The starting design was a nanobody with no convincing place to sit: modelling could not settle how it met its target, the bleomycin resistance protein from Rhodobacterales.

The target sequence was: MAPISFLETAPIFRSYDEAKARDFYIDWLGFEVSFEHRFAPELPLYMGVQRAGFVLHLSEHHGDATPGSTAFVRMTGIEDFHDEILARPNRNNRPGLDRMPWGLQVEVTDPFGNRIRFCE

The nanobody began as: QVQLQESGGGLVQAGGSLRLSCTTSGFVSFILYSSWFRQAPGEEREFVGAIYGLSGRTDYADSVKGRFTISRDNAKNTFYLQMNSLKTEDTAVYYCARAIFRGVFKLEVVWGQGTQVTVSS

Structure prediction before any mutation:
């Protein structure tokens, strides 16, 4: 009998707009697309994005995810990451680098109300 | 290897009903979406409907809404297309497809070979 093993994890965030999702996750946060799928051009997109081991799925399918979800992400290099995203243009995001009791934190909010709390 | 096989096609009179089945061999537990497509002679393949693995919600092309229903039986590795109130315009080869995760980084779409549905007036 094999032991219980959890192999891979991917949070699913609700997305409503492909262009806005790409603008935020790819162009601003520096994520790469792992895969994408639509059954037809007018139908909902399901897209996988990742950066440095952080995997996220973005779903336009109704019911795949609760709108306004939050992920907490432990990382290293948060000061460099913060500098990087501030150096890129984004009219809606100017996150701070905040000292919290649990570490340095950068919180970002995507165009759909989902949040990621990066923390070192 | 995951393979899909459609069954249940045939000849039916307009106004009638038919149920298609799509059975998966070599089943992988992470099936994200299960869907039906159709292709009439000389036409491009068109989306008919899908059932989504996490929510179980269904979505249908406008041309079949209210007449077609997708359901699944995970214990049998099978999902279905119930076609009611059939019209001659529904005549086509029907294909099933499944979007399958290969880990969290890759999504692969696997297609069946097709089953003919002919609706006579």
């Amino acid at each position: 009998m094999a032991p219980i093993s959890f192999l891979e994890t991917a949070p699913i965030f609700r997305s409503y707009d492909e262009a806005k999702a790409r603008d935020f996750y790819i162009d601003w946060l520096g994520f790469e697309v792992s895969f994408e799928h639509r059954f037809a051009p007018e139908l909902p997109l399901y897209m996988g994005v990742q950066r440095a081991g952080f995997v996220l799925h973005l779903s336009e399918h109704h019911g795949d995810a609760t709108p306004g979800s939050t992920a907490f992400v432990r990382m290293t290099g948060i000061e460099d990451f913060h500098d990087e995203i501030l150096a890129r243009p984004n009219r809606n995001n100017r996150p701070g680098l905040d000292r919290m009791p649990w570490g340095l934190q950068v919180e970002v909010t995507d165009p759909f109300g989902n949040r990621i709390r990066f923390c070192e | 290897q995951v393979q899909l096989q459609e069954s249940g096609g045939g000849l039916v009179q307009a106004g009638g009903s038919l149920r298609l089945s799509c059975t998966t061999s070599g089943f992988v537990s992470f099936i994200l979406y299960s869907s039906w497509f159709r292709q009439a002679p000389g036409e491009e393949r068109e989306f008919v409907g899908a059932i989504y693995g996490l929510s179980g919600r269904t979505d249908y092309a406008d041309s079949v809404k209210g007449r077609f229903t997708i359901s699944r039986d995970n214990a049998k590795n099978t999902f279905y297309l119930q076609m009611n109130s059939l019209k001659t315009e529904d005549t086509a080869v029907y294909y099933c497809a499944r979007a399958i995760f290969r880990g969290v980084f890759k999504l692969e779409v696997v297609w069946g070979q097709g089953t003919q549905v002919t609706v006579s007036s």

All structures and binding outcomes here were computed, and none was measured. Residues are numbered sequentially along each chain, without an antibody numbering scheme. Every mutation was in the binder, and each candidate was compared with its parent, the best design up to that point.

The first candidate combined Arg57Gln in CDR2 with Val109Glu in CDR3, where neither old residue had reliable contacts. It ranked better and became the parent. Gln57 hydrogen-bonded to and lay against target His62, and Glu109 did likewise with target His37. Polar partners for these histidines may have helped settle the nanobody, though neither mutation could be credited separately.

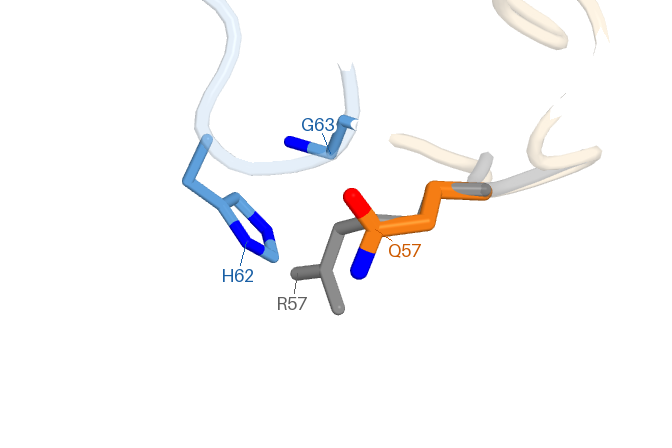
Arg57Gln is shown near target His62 and Gly63, with the old side chain gray, the new one orange and target residues blue. These views use one predicted model apiece and draw its polar contacts as dashes; the text goes by what most predictions agree on, which may be fewer bonds.

Next came Leu107Tyr, at a CDR3 leucine that rested on target Phe35 and His37. The candidate ranked worse, so leucine stayed. With tyrosine the nanobody had no dependable placement, perhaps because this patch of strand could not fit a longer, polar-tipped ring.

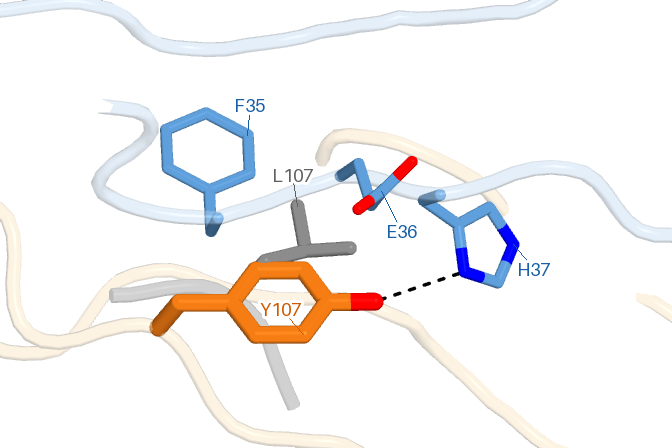
Leu107Tyr is shown beside target Phe35, Glu36 and His37.

Tyr52Leu and Phe105Val were tried together. Tyr52, in CDR2, had touched target His61, and Phe105, in CDR3, had touched target Gln50 and Val55. The pair came out behind in the prediction and was dropped. Its docking was uncertain, and losing either ring could have been responsible.

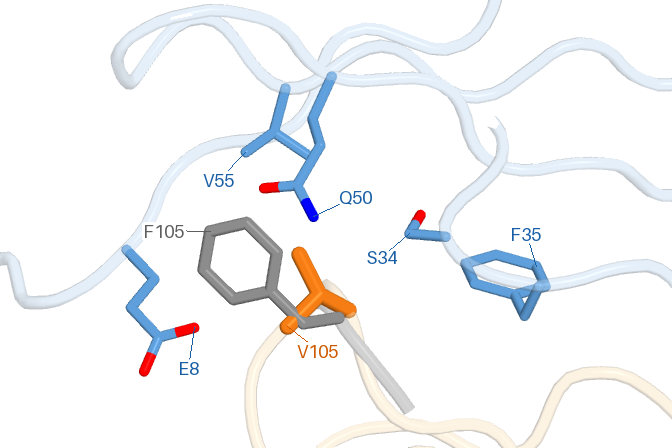
Phe105Val appears with target Glu8, Ser34, Phe35, Gln50 and Val55.

Tyr52Arg then changed only the tyrosine lying against target His61. It ranked lower, leaving the parent in place. Arginine kept that contact and even added a hydrogen bond to His61, so the contacts did not explain the loss. Possibly a flexible, charged chain suited this loop less well than a flat ring.

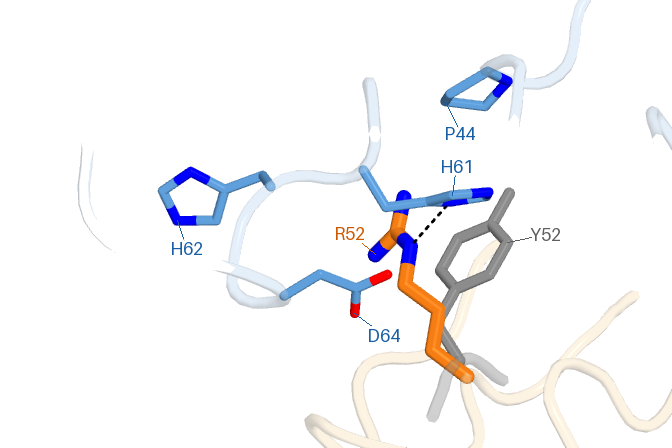
Tyr52Arg is drawn with target Pro44, His61, His62 and Asp64.

Phe105Thr replaced the ring that leaned on target Gln50 and Val55. This candidate came out ahead in the prediction and was carried forward. Threonine kept Val55 and let go of Gln50, suggesting that a small, partly polar residue sat more comfortably against these strands.

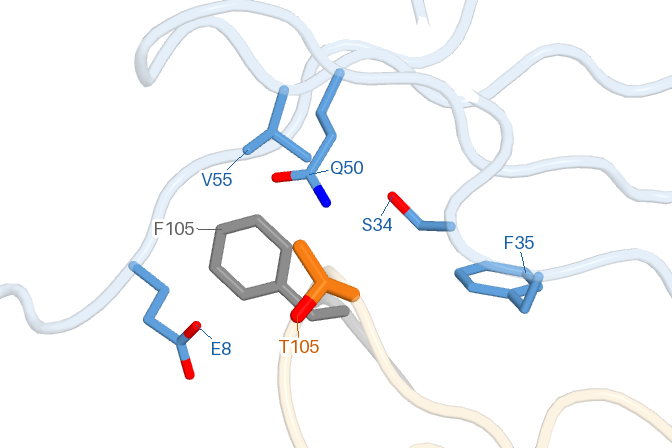
Phe105Thr is shown among target Glu8, Ser34, Phe35, Gln50 and Val55.

Next door, Val104Arg altered a valine that nestled against target Glu8, Ala10 and Val55 while its backbone hydrogen-bonded to target Glu8 and His57. It ranked far worse and was discarded. No trustworthy arrangement of the complex remained. Although Glu8 offered an opposite charge, arginine was probably too large and polar for this spot.

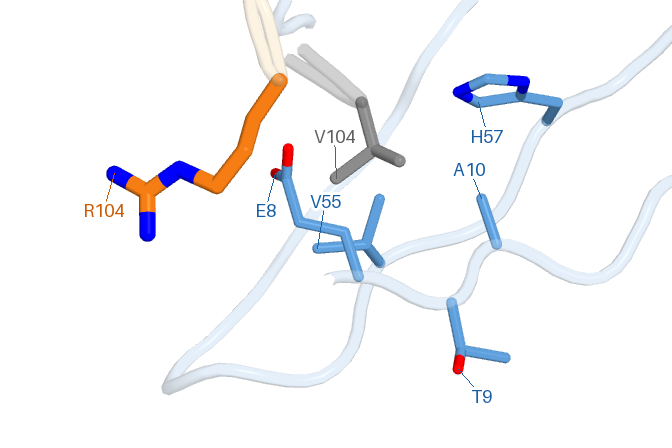
Val104Arg is overlaid on the parent's pose, with target Glu8, Thr9, Ala10, Val55 and His57.

Thr105Trp exchanged the threonine touching target Val55 for the largest side chain. The result ranked lower, and threonine was retained. Tryptophan reached target Gln50 as well as Val55 and hydrogen-bonded to target Glu8. As with phenylalanine, accommodating the bulk may have cost more than the extra contacts repaid.

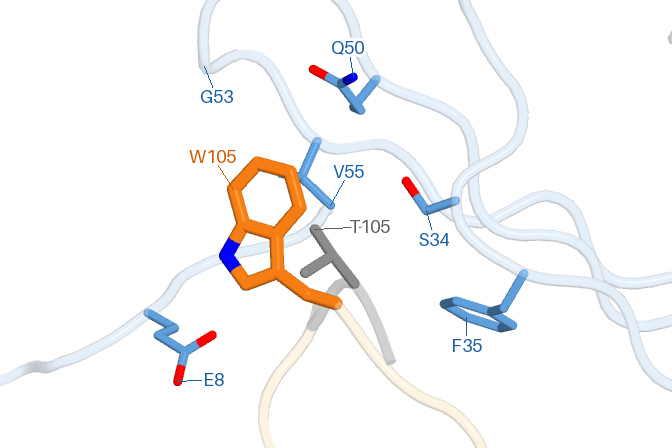
Thr105Trp appears with target Glu8, Ser34, Phe35, Gln50, Gly53 and Val55.

Val104Ile added one carbon to the valine beside target Glu8, Ala10 and Val55. It ranked about level, so the parent stood. Isoleucine preserved those contacts and the backbone hydrogen bonds, which suggested that either branched hydrophobic residue could fill the site.

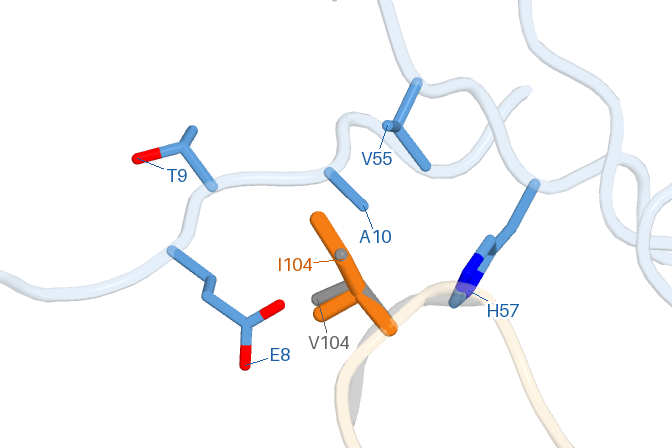
Val104Ile is drawn with target Glu8, Thr9, Ala10, Val55 and His57.

In CDR1, Tyr33Glu replaced a tyrosine that lay against target His37, Phe39 and His61 and hydrogen-bonded to His61 and the backbone of target Pro44. The candidate ranked far better and took over as parent. Glu33 hydrogen-bonded to His37 and still touched both His37 and Phe39. Elsewhere, binder Leu32 gained contact with target His37 and His61, and the binder's framework Phe37 reached target Ala40. The smaller acidic residue probably gave His37 a good partner while letting neighbouring surfaces close in.

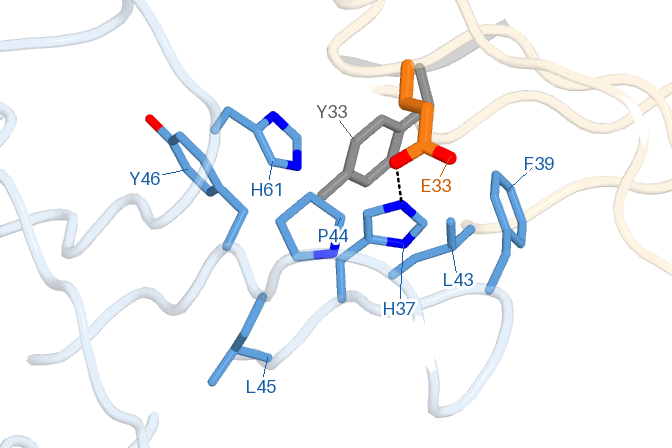
Tyr33Glu is shown with target His37, Phe39, Leu43, Pro44, Leu45, Tyr46 and His61.

Another candidate paired Leu32Tyr with Tyr52Ser. Leu32 had contacted target His37, Tyr46 and His61, while Tyr52 now rested on target Pro44 and His61. The ranking hardly moved, and neither mutation was kept. Tyr32 retained the leucine's partners and added hydrogen bonds to target His61 and Asp64, but Ser52 only grazed Asp64. Binder Leu54 also lost target Tyr46, and binder Ser55 lost target His62 and Gly63. Gains in CDR1 may have offset losses in CDR2.

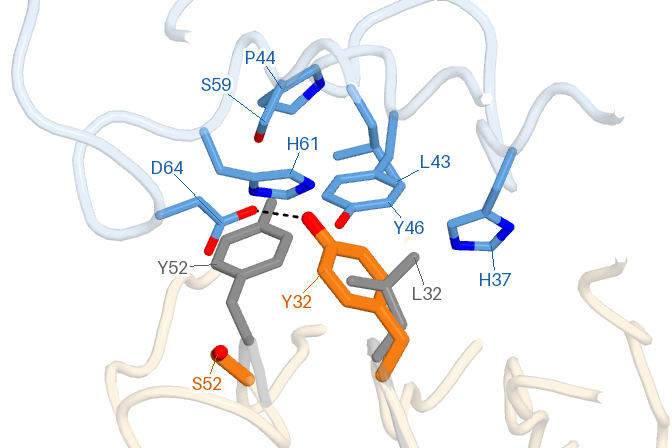
Leu32Tyr and Tyr52Ser appear with target His37, Leu43, Pro44, Tyr46, Ser59, His61 and Asp64.

Gly103Pro changed a CDR3 glycine that just brushed target Glu8. It came out behind in the prediction and was set aside. Proline touched Glu8 just as lightly, but binder Val104 lost contact with target Val55. Proline's constrained backbone may have shifted its neighbour.

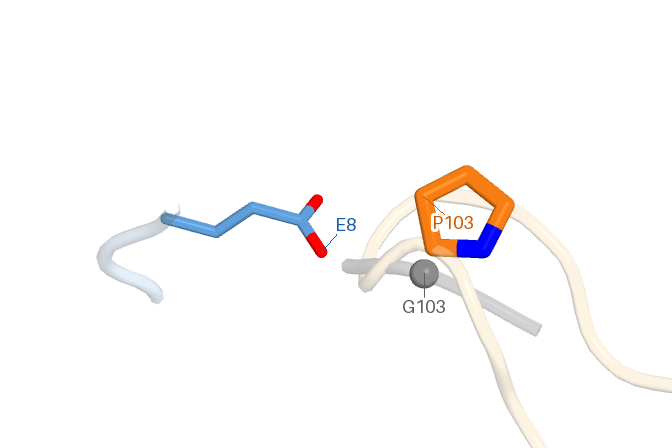
Gly103Pro is shown beside target Glu8.

Gln57Arg and Gly103Ser came together, at the glutamine resting on target His62 and the glycine skimming target Glu8. The pair ranked higher and became the parent. Both new residues had the same contacts as the old, leaving the gain unexplained and the credit undivided. The return to arginine did show that Gln57 was dispensable in this background.

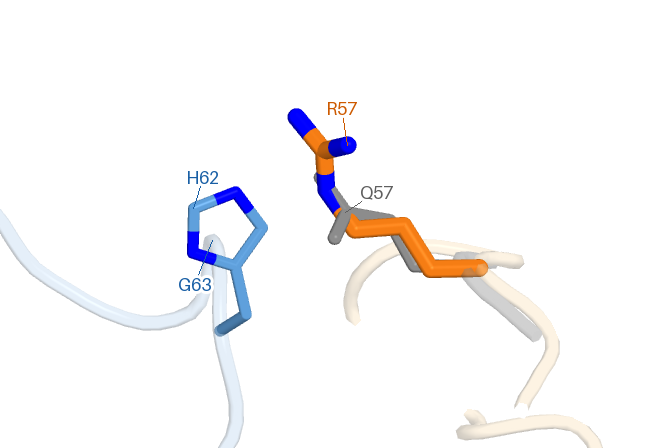
Gln57Arg is drawn with target His62 and Gly63.

Ser103Tyr put a ring where serine had scarcely reached target Glu8. This ranked worse, so serine remained. Tyrosine made fuller contact with Glu8, but binder Thr105 came away from target Ser34. Like proline, it seemed to disturb the adjoining stretch of CDR3.

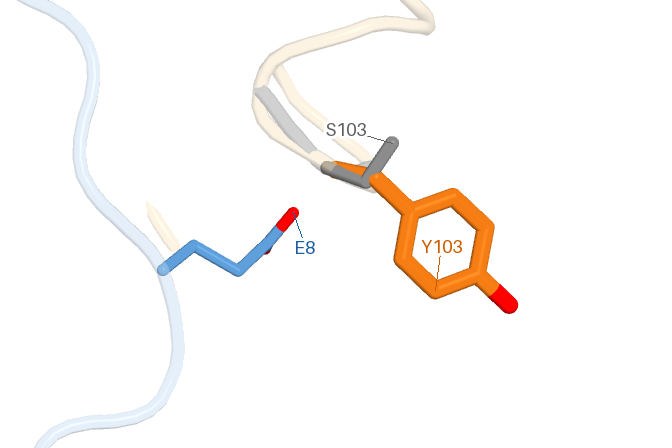
Ser103Tyr appears next to target Glu8.

In CDR2, Ser55Phe replaced a serine lying against target Gly63. The candidate ranked below the parent and was dropped. Phenylalanine found no lasting contact, and binder Leu54 lost target Asp64, although binder Arg57 gained a hydrogen bond to target His62. The ring was probably too bulky to sit close to this loop.

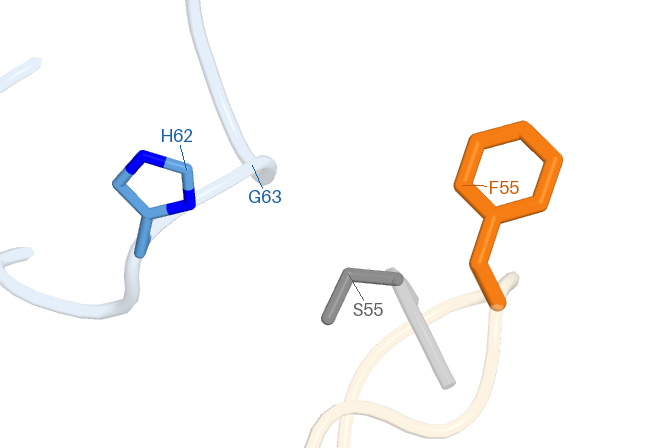
Ser55Phe is shown with target His62 and Gly63.

Ser55Thr and Lys106Ile changed that same serine on target Gly63 and a CDR3 lysine at the fringe of target Phe35. The candidate roughly tied with the parent, which was kept. Thr55 still met Gly63, and Ile106 only brushed Phe35. Position 55 apparently tolerated another small residue, while position 106 seemed peripheral, though the two were not tested apart.

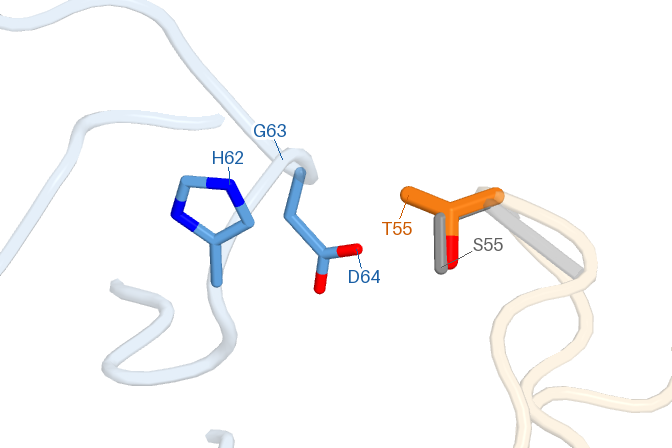
Ser55Thr is drawn with target His62, Gly63 and Asp64.

The best design overall was therefore the parent established by Gln57Arg and Gly103Ser. It differed from the start by Tyr33Glu, Gly103Ser, Phe105Thr and Val109Glu, ranked far better, and had a confidently predicted interface.

Its sequence was: QVQLQESGGGLVQAGGSLRLSCTTSGFVSFILESSWFRQAPGEEREFVGAIYGLSGRTDYADSVKGRFTISRDNAKNTFYLQMNSLKTEDTAVYYCARAIFRSVTKLEEVWGQGTQVTVSS

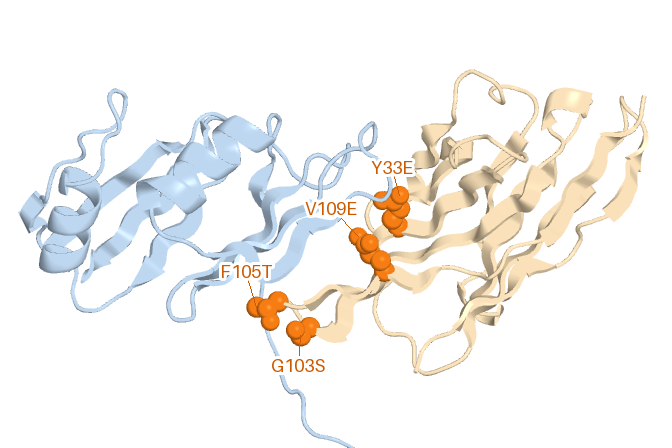
The whole final complex is shown with the target pale blue, the binder pale orange and side chains that differ from the start as orange spheres.

What, then, did this target want from a binder? The predictions favored surrounding target His37 and Phe39. Glutamates at binder positions 33 and 109 hydrogen-bonded to the histidine, Leu32 and Leu107 lay against it, and binder Ser35, Phe37, Ala97, Ala99 and Trp111 gathered around the phenylalanine.

In CDR3, they favored a branched hydrophobic residue at 104, with its backbone bonded to target Glu8 and His57, flanked by small residues at 103 and 105. Binder Phe101, never varied, covered target Phe35, Tyr46 and His57. In CDR2, they favored tyrosine at 52 against target His61, replaced without cost only alongside Leu32Tyr, and a small residue at 55 against target Gly63.

The choices to avoid were arginine at 52 or 104, proline at 103, and aromatic rings at 33, 55, 103, 105 or 107. An added hydrogen bond was no guarantee of a higher rank, and the predictions generally favored side chains that left their neighbours well seated.